# Nanobody variants against a HigA family antidote protein

Target, addiction module antidote protein, HigA family (bacterial): MSVDRRPLERRPTPPGRFIQNDILEEHGLTQDQLAQRLRVSRLTINELVNGKRALTAAMALRLSQLTGQSIEYWLNLQQAVDIWDARSASGGEAVKEIEPLTTSSS

Starting nanobody (VHH), with residues of both chains numbered sequentially along the sequences shown: EVQLVESGGGLVQPGGSLRLSCTASGMSSPLYYMGWYRQAPGNQRELAATIDGASDTEYADSVKGRFTISRDKNTVYLQMNSLKPEDTAVYYCHLGLYGLGGEQIDYWGQGTQVTVSS

In silico complex, binder last:
């Protein structure tokens, strides 16, 4: 077995895809049924599944209760996507122009 | 920490079938994908199939309709049907793990020989 390291070149799988495959498809639920179980609107589930809405801590708590995965499990999925998107956004070049803070020895 | 245990492979006649498996352990998160790359003598290593942690799949055009990748938890399977001599290669189990520092960590198995000949 060998190990290589390289810059990330592929967007991490977003949490909505995990909801689609591991909850909806695995358990035979519709988006409306999941919304009812989580006590949220159907629109919230639709946007989450389709990547139009970020997974919040409040949603992570609801999903944790439903699935048994930790709150951190769900939030870490969203964080990976957020970091990727921030690095890939048009503002990424502007961020490189920010000068790091320096500390002078006294 | 991440370990890959490969099995399967061998010699088969054209038109035959083989099934490869690869079991992964030690991943720090579900943000990874697995699959097989293959390398024939004199060629570059090329993707054959991948499946991610949400079970989304991708196939090289050369194997679509003949190969099927599937996942049962941390074990992935490659069902290879209608094998052709052109499929002869070393098949490497691959795991790509997403790191929070903006890197991808690639883990490669030792490789499994698949030979298709009459």
């Amino acid at each position: 077995m060998s190990v290589d390291r390289r810059p990330l070149e592929r967007r991490p799988t977003p949490p909505g895809r995990f909801i689609q495959n591991d909850i909806l498809e695995e358990h035979g639920l519709t988006q409306d049924q999941l919304a009812q179980r989580l006590r949220v609107s159907r629109l919230t589930i639709n946007e989450l599944v389709n990547g139009k809405r970020a997974l919040t801590a409040a949603m992570a708590l609801r999903l944790s209760q439903l699935t048994g995965q930790s709150i951190e499990y769900w939030l870490n999925l969203q964080q990976a996507v957020d970091i990727w998107d921030a690095r890939s956004a048009s503002g990424g070049e502007a961020v490189k122009e920010i000068e790091p803070l320096t500390t002078s020895s006294s | 920490e991440v370990q890959l245990v490969e099995s399967g492979g061998g010699l088969v006649q054209p038109g035959g079938s083989l099934r490869l498996s690869c079991t992964a352990s030690g991943m720090s998160s579900p943000l990874y994908y697995m699959g097989w790359y293959r390398q024939a003598p004199g060629n570059q290593r090329e993707l054959a199939a991948t499946i991610d942690g949400a079970s989304d799949t991708e196939y090289a055009d050369s194997v679509k309709g003949r190969f099927t990748i599937s996942r049962d938890k941390n074990t992935v399977y490659l069902q290879m049907n209608s094998l052709k001599p052109e499929d002869t290669a070393v098949y490497y189990c691959h795991l790509g793990l997403y790191g929070l520092g903006g890197e991808q960590i690639d883990y490669w198995g030792q490789g499994t020989q698949v030979t298709v000949s009459s």

All structures and binding changes described here are computed by a model; none has been measured in an experiment.

1. The first variant carries two substitutions, Y33R in CDR1 and G101Q in CDR3. In the parent sequence, Y33 packs against R10 of the target, while G101 sits near target R87 with hardly any contact. Predicted binding is essentially unchanged, so the parent sequence is kept. R33 forms a salt bridge with target E9 but also places its positive charge close to R10, and Q101 gains a hydrogen bond from its backbone to R87. Elsewhere, D52 loses its hydrogen bond to T13 and D56 its salt bridge with R17. A plausible reading is that the attraction to E9 is offset by repulsion from R10 and by these losses.

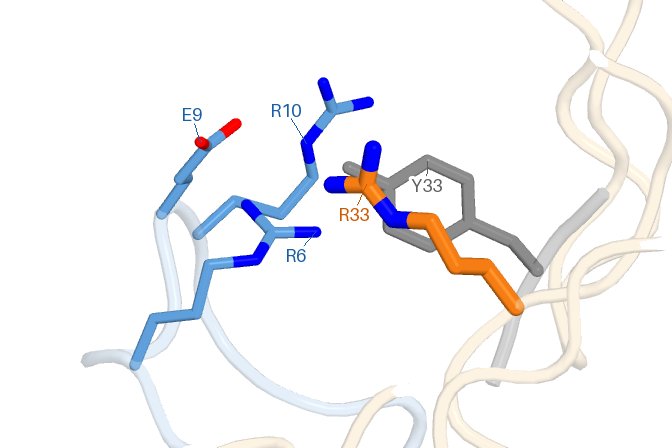
Close-up of Y33R with target residues R6, E9 and R10; the old side chain is gray, the new one orange and the target blue. Each close-up shows one of several predicted models, with close polar atoms joined by dashes; the description keeps to bonds found in a majority of the models.

2. The next variant has a single substitution, D106A, near the end of CDR3. D106 pairs backbone to backbone with target D4, and its side chain makes a salt bridge with R6. The substitution is predicted to boost binding, and D106A is carried into the parent sequence. A106 keeps the backbone pairing with D4 and its small side chain now rests against that residue. The salt bridge with R6 is gone, yet T50 picks up a hydrogen bond to R10. The likely reason is charge: an aspartate here lies next to another acid, D4, and alanine removes that clash.

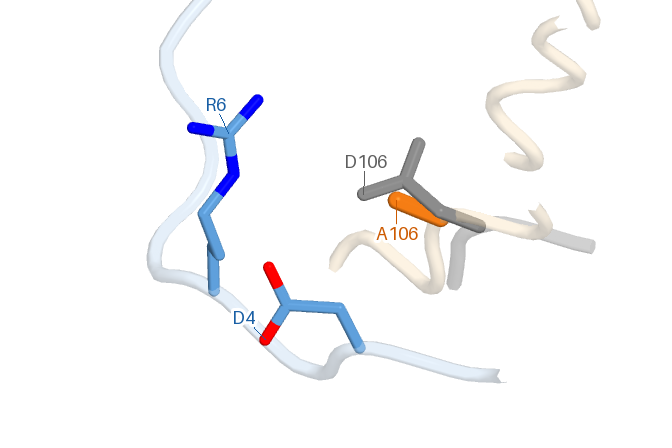
Close-up of D106A with target residues D4 and R6.

3. This variant combines T50Q in CDR2 with Y98G in CDR3. T50 hydrogen-bonds to R10 of the target. Y98 packs against L8, R10, R11 and P12, and its side chain also hydrogen-bonds to the backbone of R10 and R11. The pair is predicted to destabilize the complex severely, and the parent sequence stays as it was. The model cannot place either new residue with confidence, so there are no new contacts to interpret. Glycine has no side chain to replace the tyrosine's broad contact, which may account for much of the loss, but the two substitutions are not separated here.

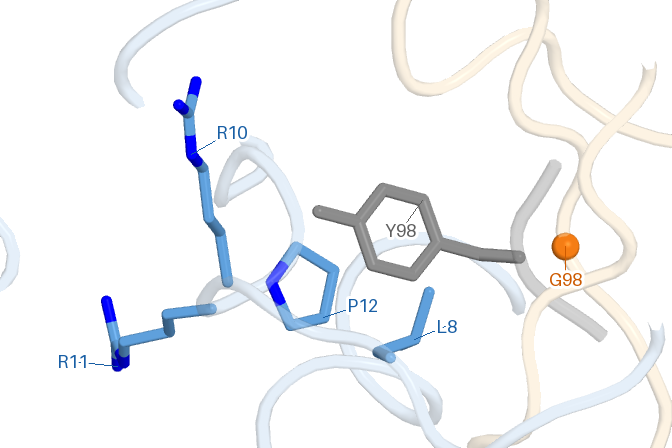
Close-up of Y98G with target residues L8, R10, R11 and P12.

4. Y107W replaces one aromatic residue with a larger one at the end of CDR3. Y107 packs against M1 and V3, at the start of the target chain. The modelled interface deteriorates sharply, and the substitution is dropped. W107 still packs against M1 and V3, so the damage shows up in its surroundings: Y98 loses its packing on R10 and its hydrogen bond to that residue's backbone, and A106 no longer rests against D4. The extra bulk of tryptophan probably disturbs the neighbouring contacts.

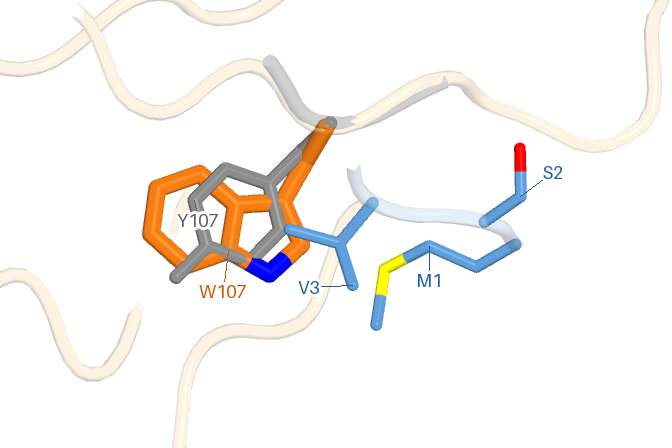
Close-up of Y107W with target residues M1, S2 and V3, the old binder laid onto the new pose.

5. Q104H is a substitution in CDR3. Q104 pairs backbone to backbone with R6 of the target and packs against L8. The complex is predicted to be about as stable as before, and the parent sequence is retained. H104 still packs against L8, but the backbone pairing with R6 is no longer seen, and Y98 loses its contact with R11. Histidine is also a polar side chain, which may be why the exchange is tolerated despite those losses.

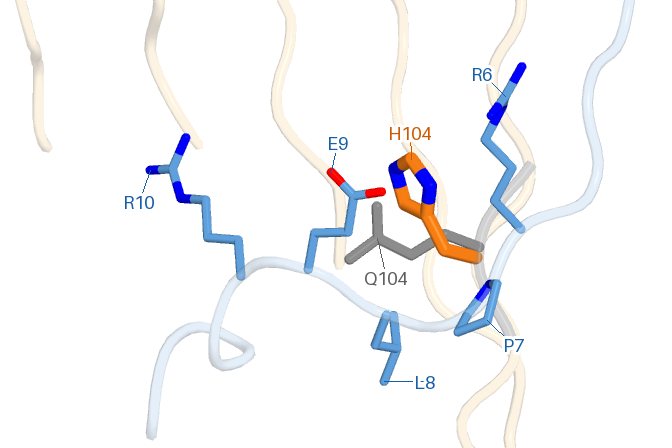
Close-up of Q104H with target residues R6, P7, L8, E9 and R10.

6. The same position is now changed to a nonpolar residue, Q104V. The parent glutamine has the contacts just described, backbone pairing with R6 and packing on L8. This substitution is predicted to diminish binding strongly, and it is not kept. V104 retains the pairing with R6 and packs against both R6 and L8, so its own contacts do not explain the result. CDR1 shifts, with L31 leaving F18 and L77 and Y33 leaving R10, while P30 and Y32 gain contacts. One possible factor is that valine, unlike glutamine or histidine, has no polar group in its side chain.

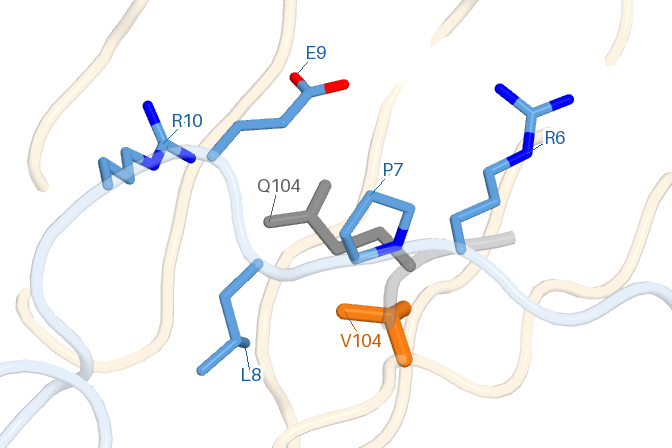
Close-up of Q104V with target residues R6, P7, L8, E9 and R10.

7. Two substitutions come together here, L31I in CDR1 and A54L in CDR2. L31 packs against target F18 and L77, and A54 against R17 and F18. Binding is predicted to weaken, and the parent sequence stands. I31 keeps only a marginal contact with F18. L54 reaches further than alanine, touching T13, R17, F18 and N21, but T50 loses its hydrogen bond to R10 and D52 its contacts with T13. The added contact at position 54 evidently does not make up for what is lost around it, though the share of each substitution is unknown.

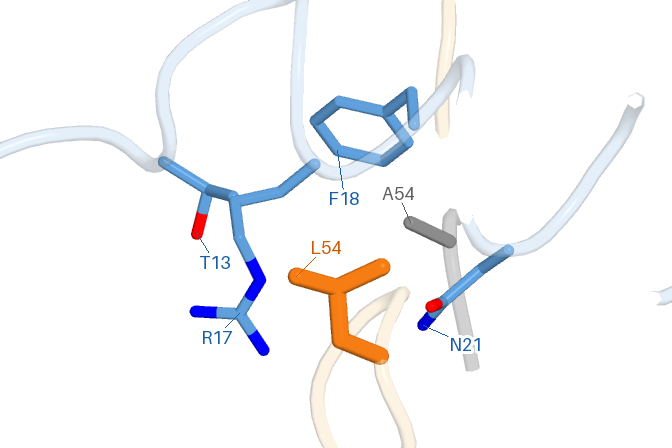
Close-up of A54L with target residues T13, R17, F18 and N21.

8. This variant pairs L31W in CDR1 with Y98F in CDR3. L31 packs on F18 and L77; Y98 packs on L8, R10, R11 and P12 and hydrogen-bonds through its side chain to the backbone of R10 and R11. The complex is predicted to be much less stable, and neither substitution is carried forward. Neither new side chain has a reliable modelled position. Phenylalanine lacks the tyrosine hydroxyl and so cannot make those hydrogen bonds, which may contribute, but the effect of the bulkier W31 cannot be told apart from it.

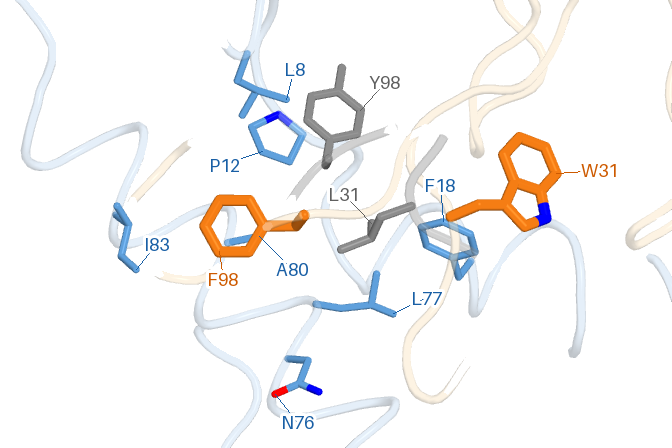
Close-up of Y98F and L31W with target residues L8, P12, F18, N76, L77, A80 and I83.

9. E58Y changes an acidic residue in CDR2. E58 forms a salt bridge with R10 of the target. The substitution is predicted to diminish binding by a wide margin, and the parent sequence remains in place. Y58 packs against R10 instead, while D52 and D56 both form salt bridges with that arginine. L4 loses its contact with M1, and P30 and L31 lose theirs with F18. Tyrosine carries no negative charge to pair with R10, which probably matters, although the nearby aspartates appear to compensate in part.

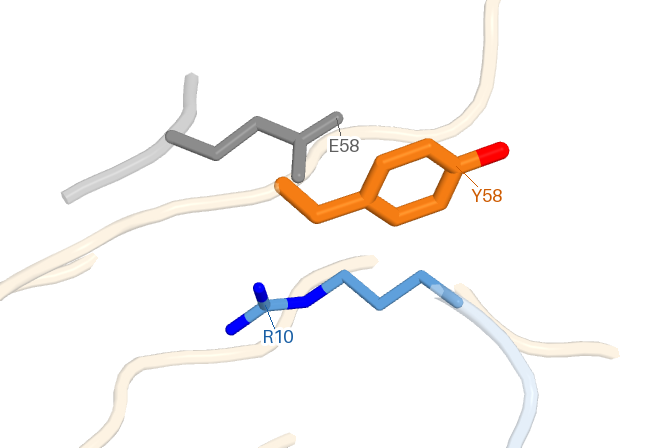
Close-up of E58Y with target residue R10.

10. D56W also replaces an acid in CDR2. D56 makes a salt bridge with target R17. The modelled interface neither improves nor deteriorates noticeably, and the parent sequence is kept. W56 packs against R17. A broad aromatic surface can lie against an arginine side chain, and here that contact seems to stand in for the lost charge pairing.

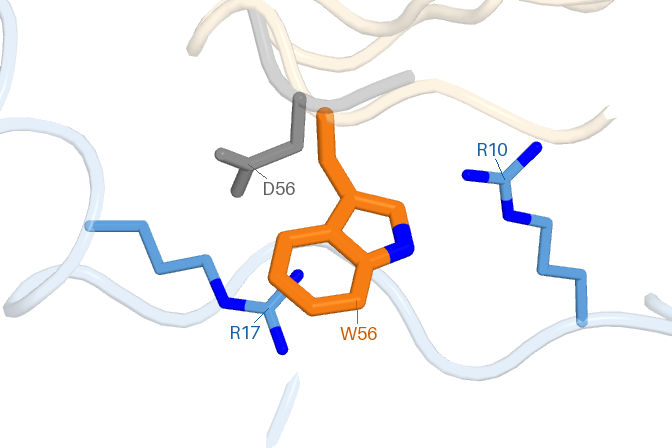
Close-up of D56W with target residues R10 and R17.

11. This variant joins A54V in CDR2 to G101L in CDR3. A54 packs on R17 and F18, and G101 hydrogen-bonds through its backbone to R87. The pair is predicted to stabilize the complex, and both substitutions enter the parent sequence. V54 now touches T13 and N21 as well as R17 and F18, whereas L101 has no lasting contact with the target. Y33 gains packing on L8, and Y37 both packs on and hydrogen-bonds to E9; Y98 gives up its packing on R10 and R11. The larger nonpolar side chain at 54 is a likely contributor, but this variant alone does not show which substitution helps.

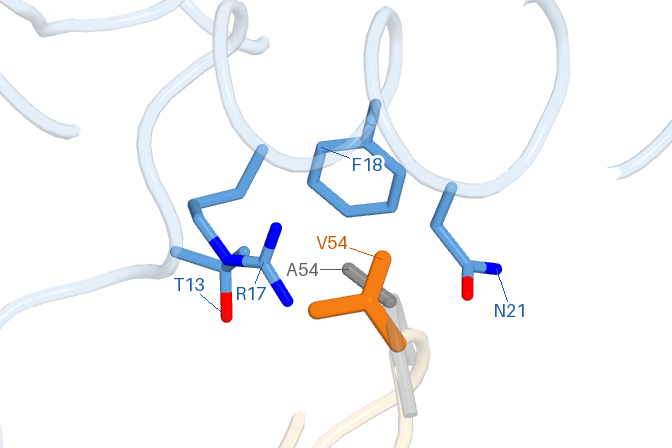
Close-up of A54V with target residues T13, R17, F18 and N21.

12. Q104Y returns to position 104. In the current parent sequence, the Q104 side chain hydrogen-bonds to the backbone of L8 and packs against L8 and W84. The modelled interface deteriorates greatly, and the glutamine stays. Y104 packs on L8 only, Y33 loses its own contact with L8, and D52 no longer packs on T13. Tyrosine is considerably larger than glutamine and may fit poorly here.

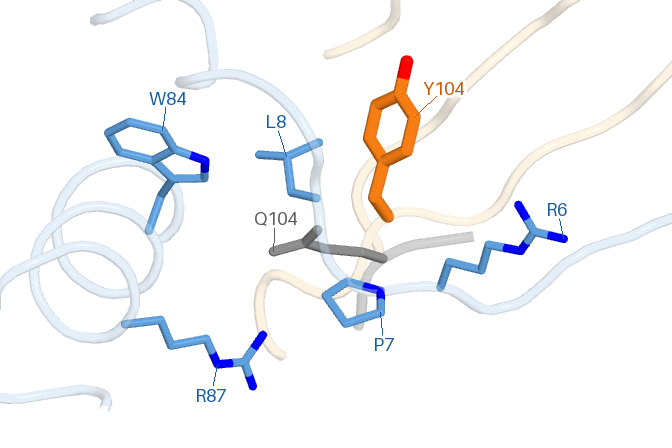
Close-up of Q104Y with target residues R6, P7, L8, W84 and R87.

13. G102L adds a side chain to a CDR3 glycine that lies beside target I83 and R87 with very little contact. It is predicted to diminish binding, and the parent sequence is unchanged. L102 makes no lasting contact with the target, and L4 loses its packing on M1. The leucine thus adds bulk without a partner, though the contacts explain the loss only in part.

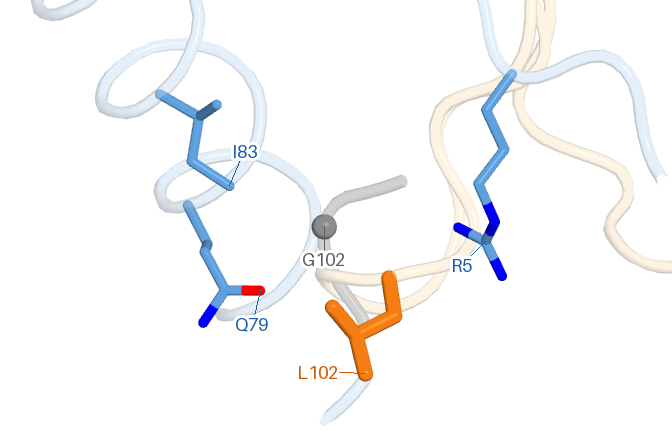
Close-up of G102L with target residues R5, Q79 and I83.

14. G96P alters a glycine early in CDR3, which has only a slight contact with L8. The substitution is predicted to destabilize the complex markedly, and it is rejected. The model gives no dependable placement for P96. Proline is much more rigid than glycine, so a disturbed CDR3 is a reasonable guess, but no contact confirms it.

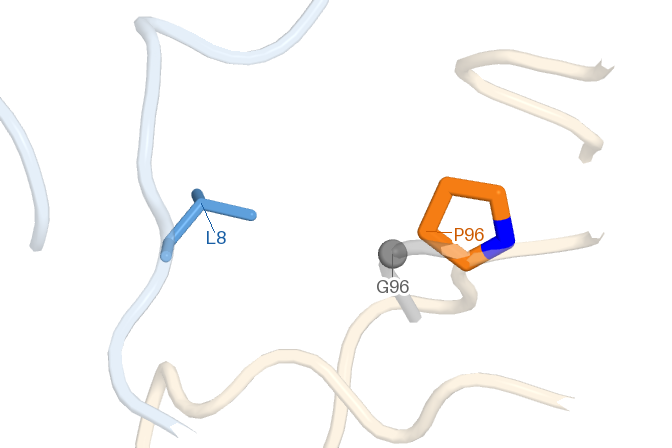
Close-up of G96P with target residue L8.

15. V54W tests a large aromatic residue in CDR2, where V54 packs on T13, R17, F18 and N21. Predicted binding falls steeply, and valine is retained. W54 touches the same four target residues, while D52 loses its packing on T13 and Y107 its packing on M1. The tryptophan is probably too large for this site, since it gains no new partner and contacts elsewhere suffer.

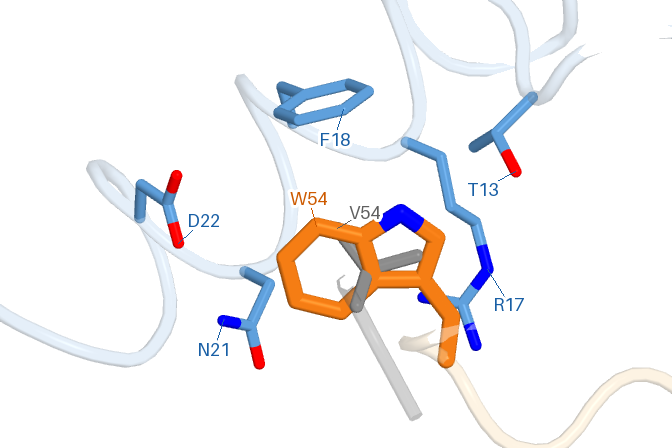
Close-up of V54W with target residues T13, R17, F18, N21 and D22.

16. A106D puts aspartate back at position 106. A106 pairs backbone to backbone with target D4. The substitution is predicted to diminish binding severely, so alanine stays in the parent sequence. D106 keeps that pairing and regains a salt bridge with R6, and Q104 again pairs with R6 through the backbone. Against this, Y33 loses L8 and Y37 loses E9. As in the earlier exchange, an acid next to D4 is the likely problem, and the salt bridge does not offset it.

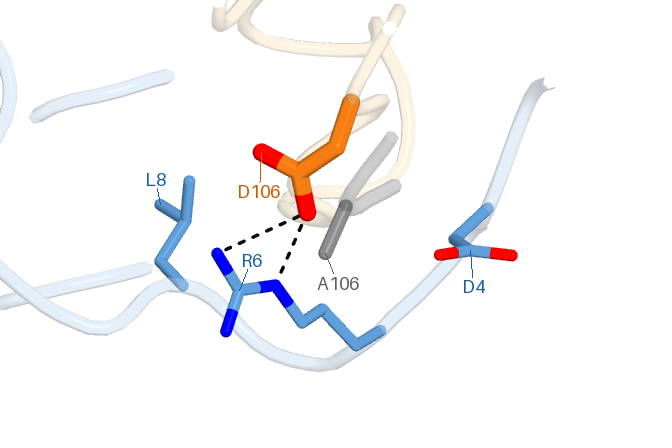
Close-up of A106D with target residues D4, R6 and L8.

17. G99L substitutes a CDR3 glycine that has no lasting contact with the target. It is predicted to boost binding, and L99 joins the parent sequence. The new leucine does not touch the target either. The gains are nearby: L101 forms a backbone hydrogen bond to Q79, and E103 a salt bridge with R5. The effect may therefore run through the loop itself, but the contacts do not show how.

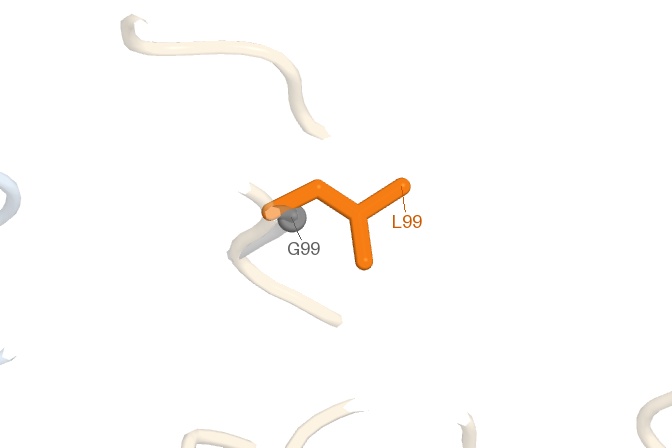
Close-up of G99L, with no target residue close enough to be drawn.

18. V54A returns position 54 to alanine. V54 packs on T13, R17, F18 and N21. The modelled interface deteriorates, and valine is kept. A54 reaches only R17 and F18, while L31 loses P12, Y33 loses L8 and Y37 loses its hydrogen bond to E9. The smaller side chain probably leaves part of this site unfilled.

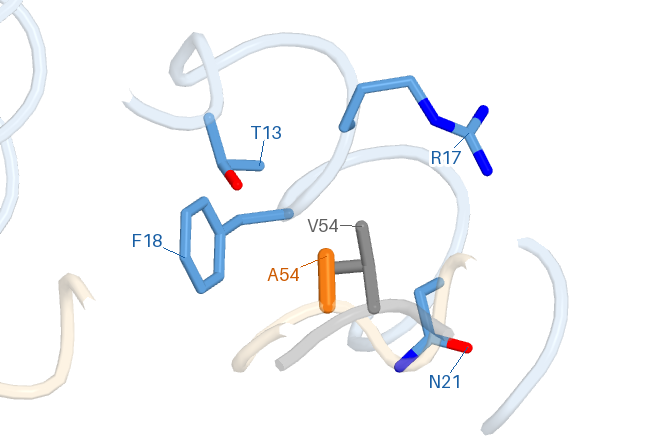
Close-up of V54A with target residues T13, R17, F18 and N21.

The best design overall is the parent sequence with G99L in place, which also carries A54V, G101L and D106A. Its binding is predicted to be far stronger than that of the starting nanobody.

Final design: EVQLVESGGGLVQPGGSLRLSCTASGMSSPLYYMGWYRQAPGNQRELAATIDGVSDTEYADSVKGRFTISRDKNTVYLQMNSLKPEDTAVYYCHLGLYLLLGEQIAYWGQGTQVTVSS

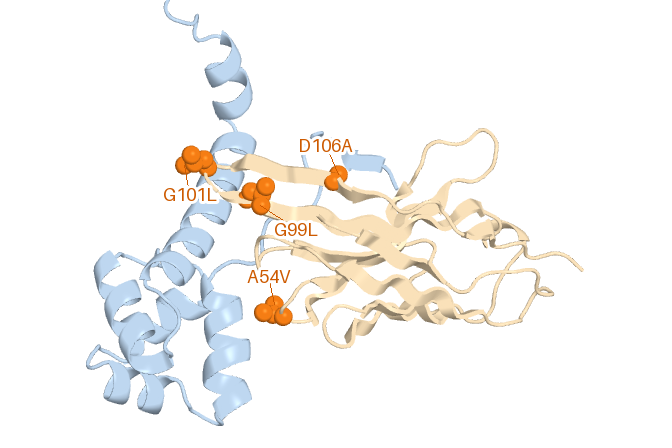
The whole final complex, with the target pale blue, the binder pale orange and the side chains that differ from the start shown as orange spheres.

**What this target wants from a binder**

The predictions favor a CDR3 that runs alongside the first residues of the target. There A106 pairs with D4 through the backbone, as the framework residue W108 does with S2. Position 106 wants a small, uncharged side chain; aspartate is disfavored in both directions of the exchange. Next to it, Y107 packs on M1 and V3, and tryptophan is a poor substitute.

At position 104, a polar side chain of moderate size looks best. Glutamine serves well and histidine was tolerated in an earlier parent sequence, while valine and tyrosine are strongly disfavored. Y98 packs on L8, P12 and W84 and hydrogen-bonds to the backbone of R10. Keeping it is the cautious choice, although glycine and phenylalanine were tried only alongside other substitutions.

In CDR2, position 54 wants a medium-sized nonpolar residue to fill the site formed by T13, R17, F18 and N21. Valine is favored over alanine and tryptophan; leucine was tried only together with L31I, so its own effect is open. The target's arginines suit acidic partners: D52 with R10, D56 with R17 and E103 with R5. E58, near R10, is also better left acidic than changed to tyrosine, but D56 accepted tryptophan, so charge is not essential at every position.

Within CDR3, glycines are not interchangeable. G96 should not become proline, nor G102 leucine, whereas leucine at 99 is favored even without touching the target. Leucine at 101 came in together with A54V, so its own value remains unsettled.